Antibody Fv design against a LysR-family regulator

The starting Fv covered a mostly helical surface of a LysR-family helix-turn-helix regulatory protein from Thermoactinomycetaceae. This surface ran along the last helix of the sequence shown, where hydrophobic and charged side chains were interspersed, and took in the tail beyond it and a patch of the first helix.

Target sequence: MEIYQLRYFLTIVKCKNFTKAAKQLHITQPALSKQMKCLEEEMRQKLLLRTRKGVQLTPEGKLLKKHAETILMEVEKVNQYIKKESV

Starting Fv: VH: EVQLVESGGGLVQPGGSLRLSCAASGFTFDYAFVHWVRQAPGKGLEWVAKINPAYDSAYYADSVKGRFTISADTSKNTAYLQMNSLRAEDTAVYYCSRGGGSSSRLLMAYWGQGTLVTVSS VL: DIQMTQSPSSLSASVGDRVTITCRASQDIYNFLAWYQQKPGKAPKLLIYSADSLKSGVPSRFSGSRSGTDFTLTISSLQPEDFATYYCQQNYSNYVYTFGQGTKVEIK

Co-folded model of the target and the binder:
């Protein structure tokens, strides 16, 4: 499981649409879809369901969303704690 | 130049609702946290809420949880604070604030000038 | 919630004085502490981030330091434009940020 896959996953959850998420991420929709398939295969669980109303979360997807938000917050804290860029 | 302008403040009765807006220019809301911070007359600063616009991940102070909703519309470069079930203790100047670049996304580096909300009978 | 205890609540000082304001966190927050200046009728202004890093454009007479959970804002030589209220704020929590109560700096 890679940090960029968590960013992709959360972007899809926000946009509720793979095409919109890919545009926001500046990657192709096939590339985004491939990465989500890789993530689901690694987890051995479905995380996302494509429906008429857009993309929805499975129960496992809801769990991942909560933890992915926390993981990415910790990444931001590491960046702030270690990197000292001018503000 | 980075600029934040709040609007939507005014006089409202207890139990009422109000929506504040924070319009940004000179940057986008895509990747930095947006915060709402309030200050009651003659009092200190109180953090109210934050949102990560990249994921719509929102967090709230206990004093407003369940009553206030922070949101962002990146297409309009605008953040919002929907305030419901307003109480007299919500009377304050409301500031929006935004983080900076990749190592400062969590900071309140840029501030608007504030908008006054008065909750009174 | 992480409590931030600021002291003193207020102080009076003369131009040219060295001014020290302290802030204590109720738990370890590493360097995740910022200092803000607020003048009457104005929005807060970020002075120091990550405990000891000056924001661009802030005069070098301002400095920050950390010793464990104790944080200090120092103004080495107080200027007339430094009369304001100063706040510390933690941004370590993933969820809730908190401010200290503020320290009002007045001219003697």
């Amino acid at each position: 499981m890679e940090i960029y896959q968590l960013r992709y996953f959360l972007t899809i959850v926000k946009c509720k649409n793979f095409t919109k998420a890919a545009k926001q991420l500046h990657i192709t929709q096939p590339a985004l879809s491939k990465q989500m398939k890789c993530l689901e295969e690694e987890m051995r669980q479905k995380l996302l369901l494509r429906t008429r109303k857009g993309v929805q979360l499975t129960p496992e997807g809801k769990l991942l969303k909560k933890h992915a938000e926390t993981i990415l917050m910790e990444v931001e804290k590491v960046n702030q704690y270690i990197k000292k860029e001018s503000v | 130049e980075v600029q934040l302008v709040e609007s939507g403040g005014g006089l409202v009765q207890p139990g009422g609702s109000l929506r504040l807006s924070c319009a940004a220019s000179g940057f986008t809301f895509d990747y930095a946290f947006v915060h709402w911070v309030r200050q009651a007359p003659g009092k200190g600063l109180e953090w109210v809420a934050k949102i990560n616009p990249a994921y719509d991940s929102a967090y709230y102070a206990d004093s407003v949880k369940g009553r206030f909703t922070i949101s962002a519309d990146t297409s309009k470069n605008t953040a919002y604070l929907q305030m419901n079930s307003l109480r007299a203790e919500d009377t304050a100047v409301y500031y929006c604030s935004r983080g900076g670049g990749s190592s400062s996304r969590l900071l309140m580096a840029y501030w608007g000038q504030g908008t006054l909300v008065t909750v009174s009978s | 919630d992480i409590q931030m205890t600021q002291s003193p609540s207020s102080l009076s000082a003369s131009v040219g004085d060295r001014v020290t304001i302290t802030c204590r966190a109720s738990q370890d927050i590493y360097n995740f502490l910022a200092w803000y200046q607020q003048k009457p009728g104005k929005a807060p202004k970020l002075l120091i981030y990550s405990a000891d890093s000056l924001k661009s454009g802030v005069p070098s007479r301002f400095s920050g330091s950390r010793s464990g959970t104790d944080f200090t804002l120092t103004i080495s030589s107080l200027q007339p434009e430094d009369f304001a209220t100063y706040y510390c704020q933690q941004n370590y929590s993933n969820y809730v940020y908190t401010f200290g109560q503020g320290t009002k700096v007045e001219i003697k």

Every structure here was predicted, and every shift in binding was computed from those structures rather than measured. Binder residues carry the label VH or VL and are numbered sequentially along each chain, not by an antibody scheme; unlabelled residues belong to the target. Each round altered the best design so far, called the template.

Round 1. VH p.Tyr59Trp/p.Leu106Met/p.Ala109Ile with VL p.Phe32Tyr was predicted to improve binding and became the template. VH Trp59 settled against Met73 and VH Ile109 against Val87, residues their smaller predecessors had only grazed. VH Met106 kept the leucine's contacts with Met73, Glu76 and Lys77 and added Gln80, which VL Tyr32 gave up. Fuller hydrophobic packing may explain the gain, though no change was tested alone.

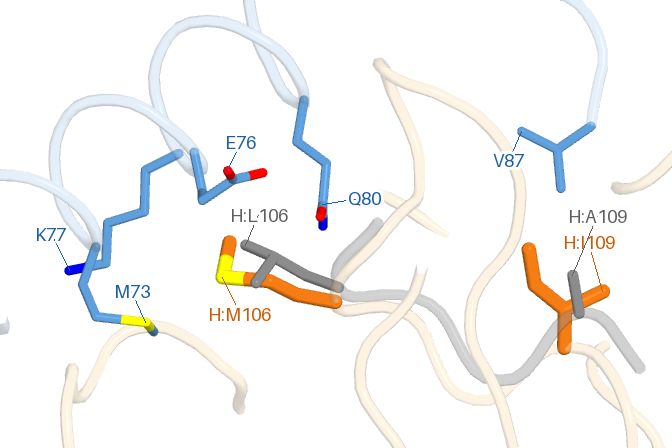
VH p.Leu106Met/p.Ala109Ile near Met73, Gln80 and Val87, with old side chains gray, new ones orange and target residues blue. Each close-up shows one of several predicted models, with close polar atoms joined by dashes; the text goes by what most predictions agree on, which may be fewer bonds.

Round 2. VH p.Tyr55Lys/p.Asp56Glu with VL p.Tyr92Phe made a far poorer predicted binder. In the template, VH Tyr55 lay against Arg7, Leu10 and Leu72 and hydrogen-bonded to Arg7, while VH Asp56 rested on Lys14 and the VL Tyr92 backbone bonded to Lys77. The variant could not be placed reliably. Replacing a well-packed ring with a positive charge beside Arg7 was a plausible cause.

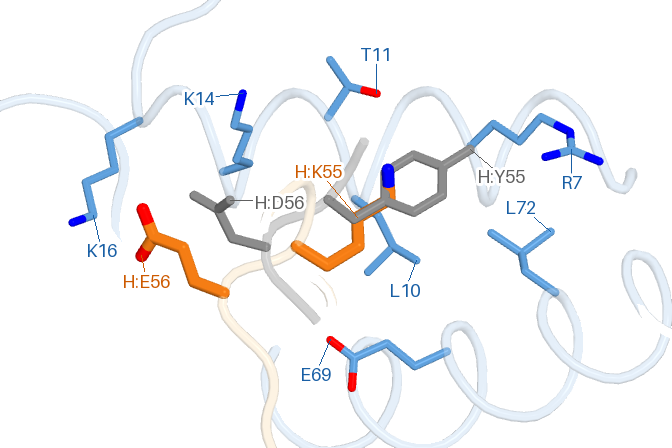
VH p.Tyr55Lys/p.Asp56Glu with target Arg7, Leu10, Lys14 and Leu72.

Round 3. VH p.Ser104Gly with VL p.Tyr49Gln left predicted binding about the same, and the template stayed. VH residue 104 only brushed the target in either form. VL Gln49 lost the tyrosine's packing on Val87 and its hydrogen bond to the Glu85 backbone, while VH Ser103 switched its bond from Glu85 to the Ser86 backbone. The tail seemed to accept more than one arrangement.

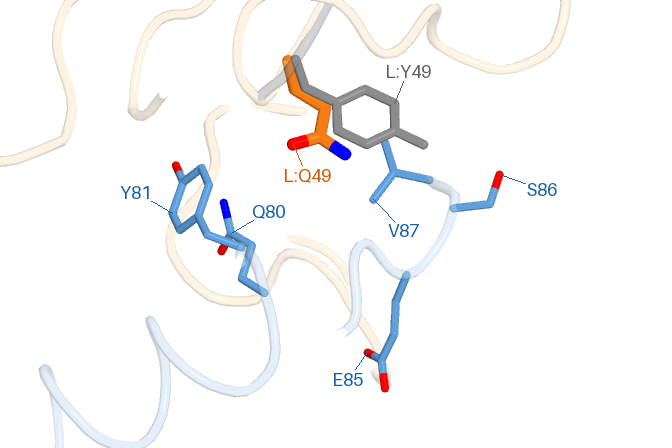
VL p.Tyr49Gln beside target Glu85, Ser86 and Val87.

Round 4. VH p.Phe33Trp/p.Ser57His with VL p.Tyr32Trp/p.Asn94Met was expected to hurt badly. No dependable complex emerged, so the new contacts were unknown. VH Ser57 had hydrogen-bonded to Glu69, and VL Asn94 to Glu74 and Lys77, a role that methionine cannot readily fill. The two tryptophans may also have crowded the helix where smaller rings had fitted.

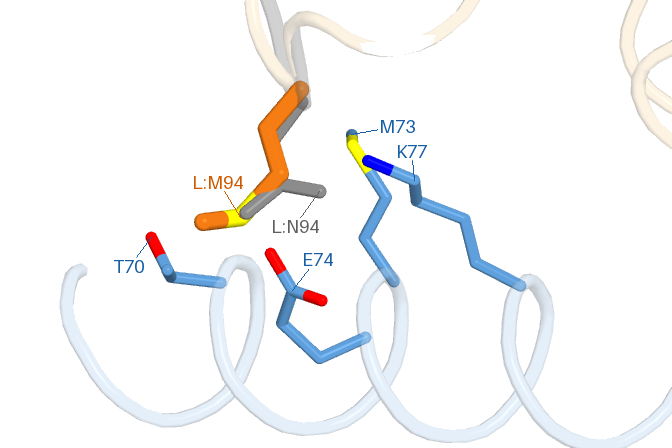
VL p.Asn94Met with target Thr70, Met73, Glu74 and Lys77.

Round 5. VH p.Asn52Ile/p.Ser103Asn gave a better predicted binder, and both changes were carried forward. VH Ile52 just reached Met73, whereas the asparagine had made no lasting contact. VH Asn103 stayed against Lys83 and bonded to the backbone of Glu85 instead of its side chain. Elsewhere, VH Trp59 gained packing on Glu69 and VL Ser50 a hydrogen bond to Gln80. Together these apparently outweighed some lost contacts and the approach of VH Arg105 to the like-charged Arg7.

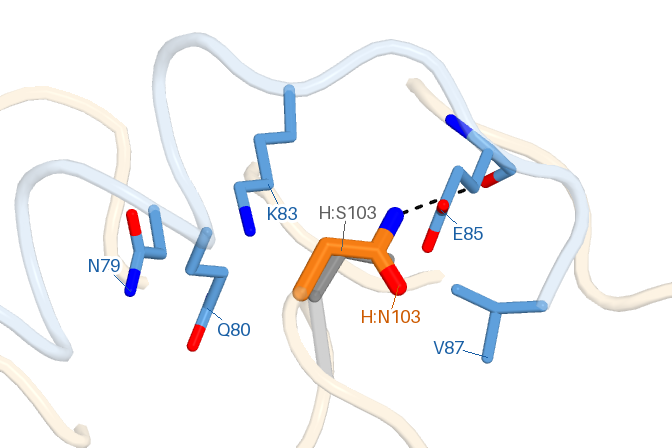
VH p.Ser103Asn next to target Lys83 and Glu85.

Round 6. VH p.Tyr55Phe/p.Ser104Ala with VL p.Asn31Asp/p.Tyr32Asp was predicted to impair binding severely. VH Phe55 preserved the ring's packing but, lacking a hydroxyl, lost the bond to Arg7. VL Asp32 bonded to Tyr81 but let go of Lys77, and Gln80 lost contacts with VH Met106 and VL Asn91. VH Ala104 and VL Asp31 kept their partners, which made the two missing tyrosines the likelier causes.

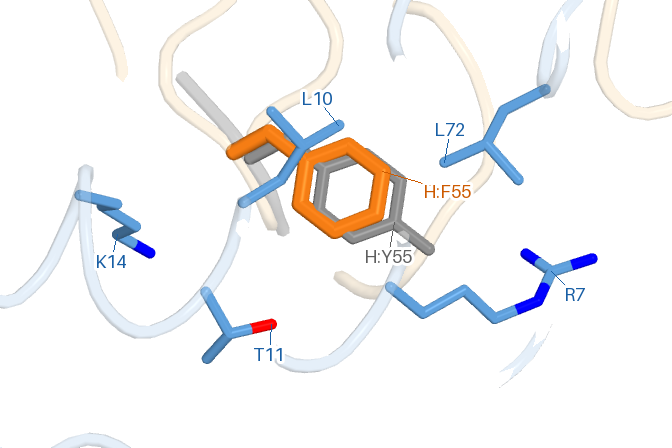
VH p.Tyr55Phe among target Arg7, Leu10 and Leu72.

Round 7. With VH p.Tyr55Asp/p.Ser57Lys, the Fv was a much poorer predicted binder. The new charges looked complementary to Arg7 and Glu69, yet no convincing binding arrangement was found. Charge pairing probably could not replace an aromatic ring spread over Leu10 and Leu72, and lysine may have been too long for the spot where serine bonded to Glu69.

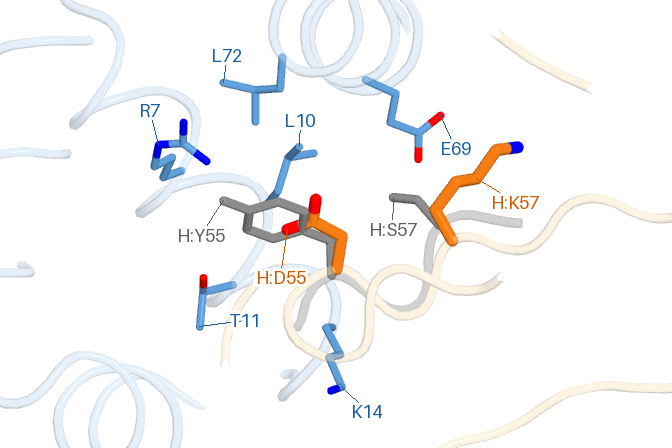
VH p.Tyr55Asp/p.Ser57Lys with target Arg7, Leu10, Glu69 and Leu72.

Round 8. VH p.Trp59Tyr/p.Leu107Asn with VL p.Tyr97Trp was expected to hurt greatly. Back as tyrosine, VH residue 59 left Met73 and only skimmed Glu69. VH Asn107 exchanged the leucine's packing on Gln80 for a hydrogen bond, and VL Ser50 lost its own bond to that residue. VL Trp97 gave up a faint contact with Met73. The pattern suggested that the new polar contact did not repay the lost packing.

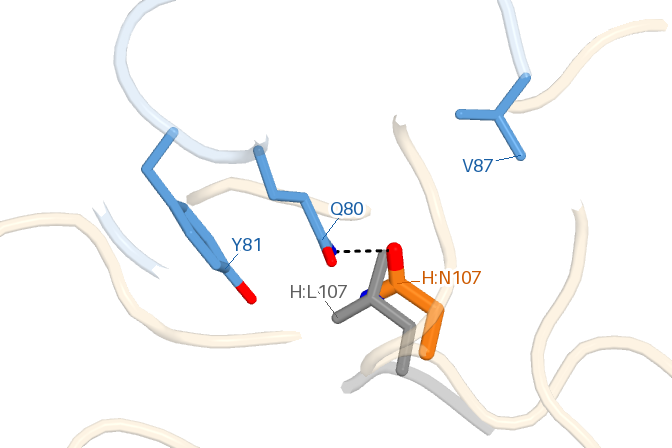
VH p.Leu107Asn near target Gln80, Tyr81 and Val87.

Round 9. VH p.Phe29Asp/p.Phe33Tyr/p.Gly101Ser was expected to help, and the variant became the template. Direct contacts did not explain this: VH residues 29 and 101 had no stable partner on the target before or after, and VH Tyr33 touched Met73 and Glu76 more lightly than phenylalanine had. The benefit may have been indirect, since VH Ile52 and VL Tyr95 closed onto Met73 and VH Arg105 no longer sat near Arg7.

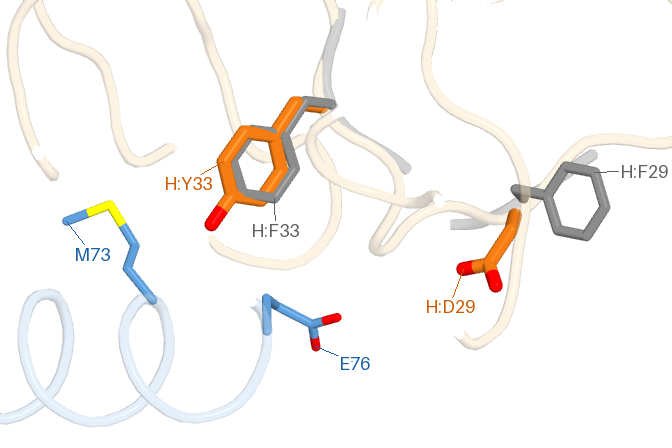
VH p.Phe29Asp/p.Phe33Tyr shown with target Met73 and Glu76.

Round 10. VH p.Tyr33Ile with VL p.Ser56Phe/p.Tyr95Trp yielded a poorer predicted binder. VH Ile33 pressed on Met73, but VH Ile52 lost its hold there. VL Trp95 kept neither the tyrosine's hydrogen bond to Thr70 nor its packing on Met73, perhaps because the larger ring fitted less well. VL residue 56 bonded to Val87 through backbone atoms, and that link survived the change.

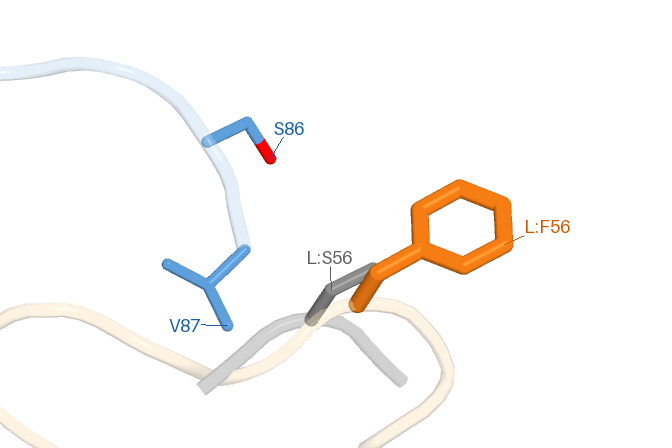
VL p.Ser56Phe beside target Ser86 and Val87.

Round 11. VH p.Tyr33Ile/p.Leu107Phe was predicted to impair binding. Again VH Ile33 gained Met73 as VH Ile52 lost it. VH Phe107 lay against Tyr81 and Val87 rather than Gln80. New hydrogen bonds formed to Gln80 and Glu85, but those from VH Ser102 to Glu85 and VH Asn103 to the Lys83 backbone disappeared. Its recurrence cast suspicion on VH Ile33, although that change was never isolated.

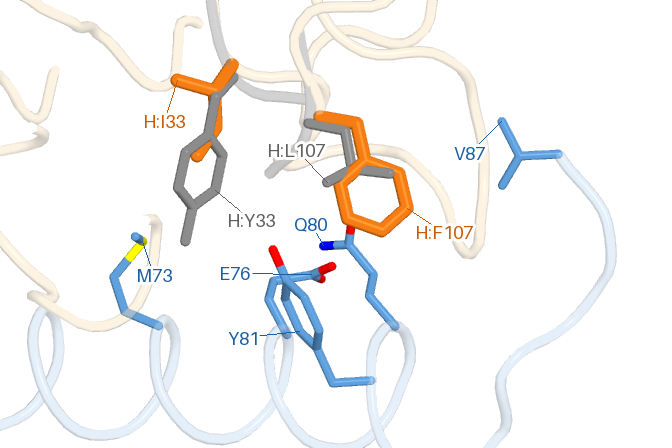
VH p.Tyr33Ile/p.Leu107Phe with target Met73, Gln80, Tyr81 and Val87.

Round 12. Combining VH p.Tyr33Asp with VL p.Tyr32Met/p.Ser50Gln/p.Tyr95Trp produced a far poorer predicted binder. VH Asp33 lost touch with the target, possibly repelled by Glu76. VL Met32 still rested on Lys77 but lacked the tyrosine's bond to its backbone. VL Gln50 bonded to the Gln80 backbone instead of the side chain, while VL Trp95 left Met73 and met Thr70 without a hydrogen bond. VH Asn103 also lost its bonds to the tail's backbone.

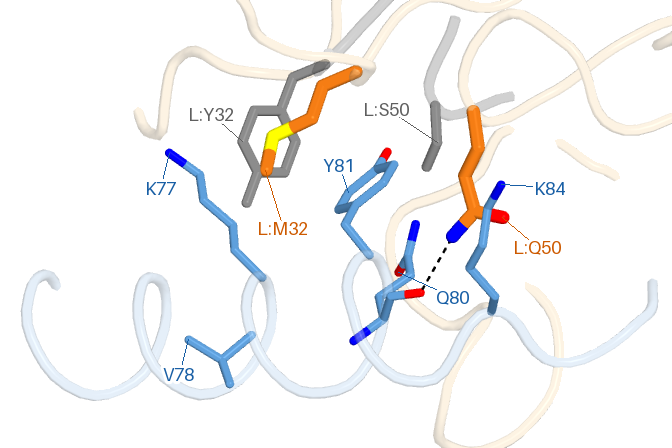
VL p.Tyr32Met/p.Ser50Gln near target Lys77, Gln80 and Tyr81.

Round 13. VH p.Met106Trp/p.Ile109Glu with VL p.Lys55Gln was predicted to impair binding sharply. The flexible VH Met106 had stretched across Glu76, Lys77 and Gln80, whereas the rigid tryptophan engaged only Gln80. VH Glu109 and VL Gln55 both lost Val87, probably leaving that nonpolar side chain less covered. A salt bridge gained between VL Asp52 and Lys84 did not compensate.

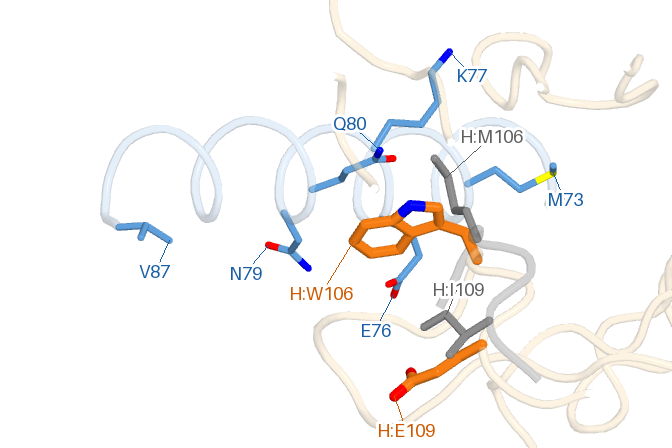
VH p.Met106Trp/p.Ile109Glu with target Glu76, Lys77, Gln80 and Val87.

Round 14. The changes VH p.Tyr55Trp/p.Trp59Arg/p.Asn103His were expected to hurt severely. VH Trp55 held Leu10 and Leu72 but lost Arg7. VH His103 bonded to the Glu85 side chain in place of the backbone of Lys83 and Glu85. VH Arg59 stayed on Met73 and traded packing on Glu69 for a salt bridge, which may have been worth less than the broad face of tryptophan.

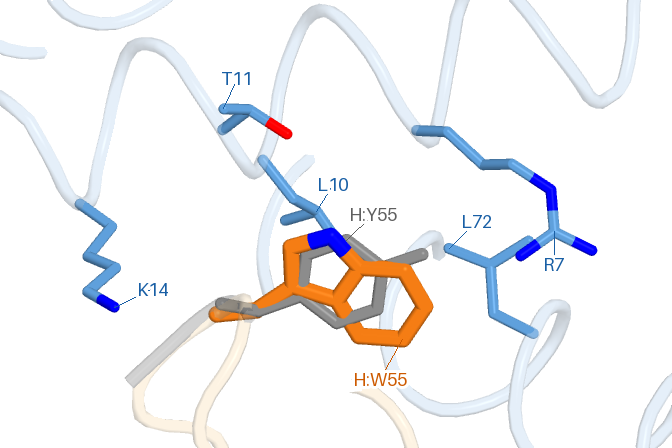
VH p.Tyr55Trp among target Arg7, Leu10 and Leu72.

Round 15. VH p.Pro53Tyr/p.Trp59Arg with VL p.Tyr32Ala/p.Ser50His was a much poorer predicted binder. VH Arg59 again paired with Glu69, and the VH Tyr53 backbone bonded to Lys14. However, VL Ala32 lost Lys77, presumably being too short, and VL His50 leaned on Gln80 without the serine's hydrogen bond. VH Leu107 also parted from Gln80, and VL Tyr95 from Thr70 and Met73, suggesting a wider loosening along the helix.

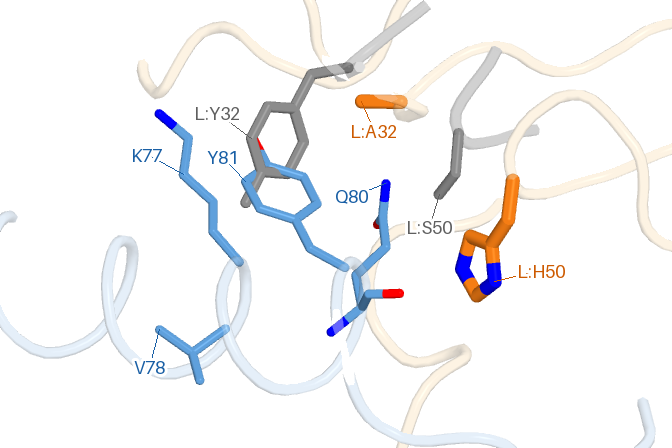
VL p.Tyr32Ala/p.Ser50His beside target Lys77, Gln80 and Tyr81.

The best design overall was the template from round 9, which also carried the changes of rounds 1 and 5. It was a far better predicted binder than the starting Fv, and its interface was modelled with confidence.

Final Fv: VH: EVQLVESGGGLVQPGGSLRLSCAASGFTDDYAYVHWVRQAPGKGLEWVAKIIPAYDSAWYADSVKGRFTISADTSKNTAYLQMNSLRAEDTAVYYCSRGGSSNSRMLMIYWGQGTLVTVSS VL: DIQMTQSPSSLSASVGDRVTITCRASQDIYNYLAWYQQKPGKAPKLLIYSADSLKSGVPSRFSGSRSGTDFTLTISSLQPEDFATYYCQQNYSNYVYTFGQGTKVEIK

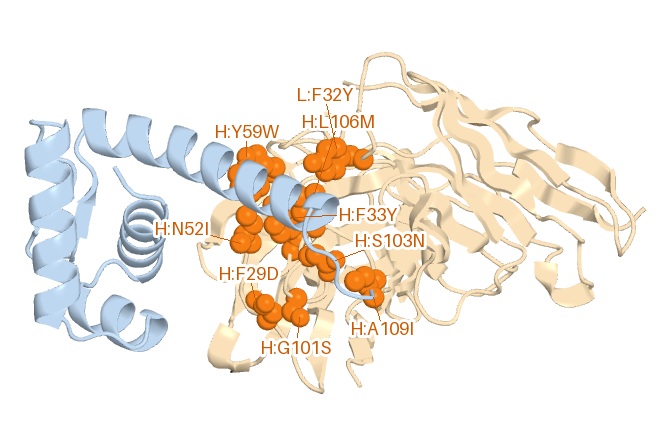
The whole final complex, with the target pale blue, the binder pale orange and side chains that differ from the start as orange spheres.

The predictions favored hydrophobic packing along the target's last helix, edged with hydrogen bonds. VH Ile52, VH Trp59 and VL Tyr95 surrounded Met73, the flexible VH Met106 spanned Glu76, Lys77 and Gln80, and VH Leu107 covered Gln80. Tyrosine suited VH 55, VL 32 and VL 95, where it combined ring packing with bonds to Arg7, the Lys77 backbone and Thr70, respectively. Small polar residues at VH 57, VL 50 and VL 94 bonded to Glu69, Gln80 and Glu74, and VH Arg105 paired with Glu76. At the tail, the favored design had an amide at VH 103 to hold the backbone and an aliphatic side chain at VH 109 against Val87.

The predictions disfavored designs that replaced those tyrosines, put charges at the packing positions VH 55, 59 or 109, or introduced bulky rings at VH 106 or 107. Because changes always came in groups, each preference for a single position remained an inference.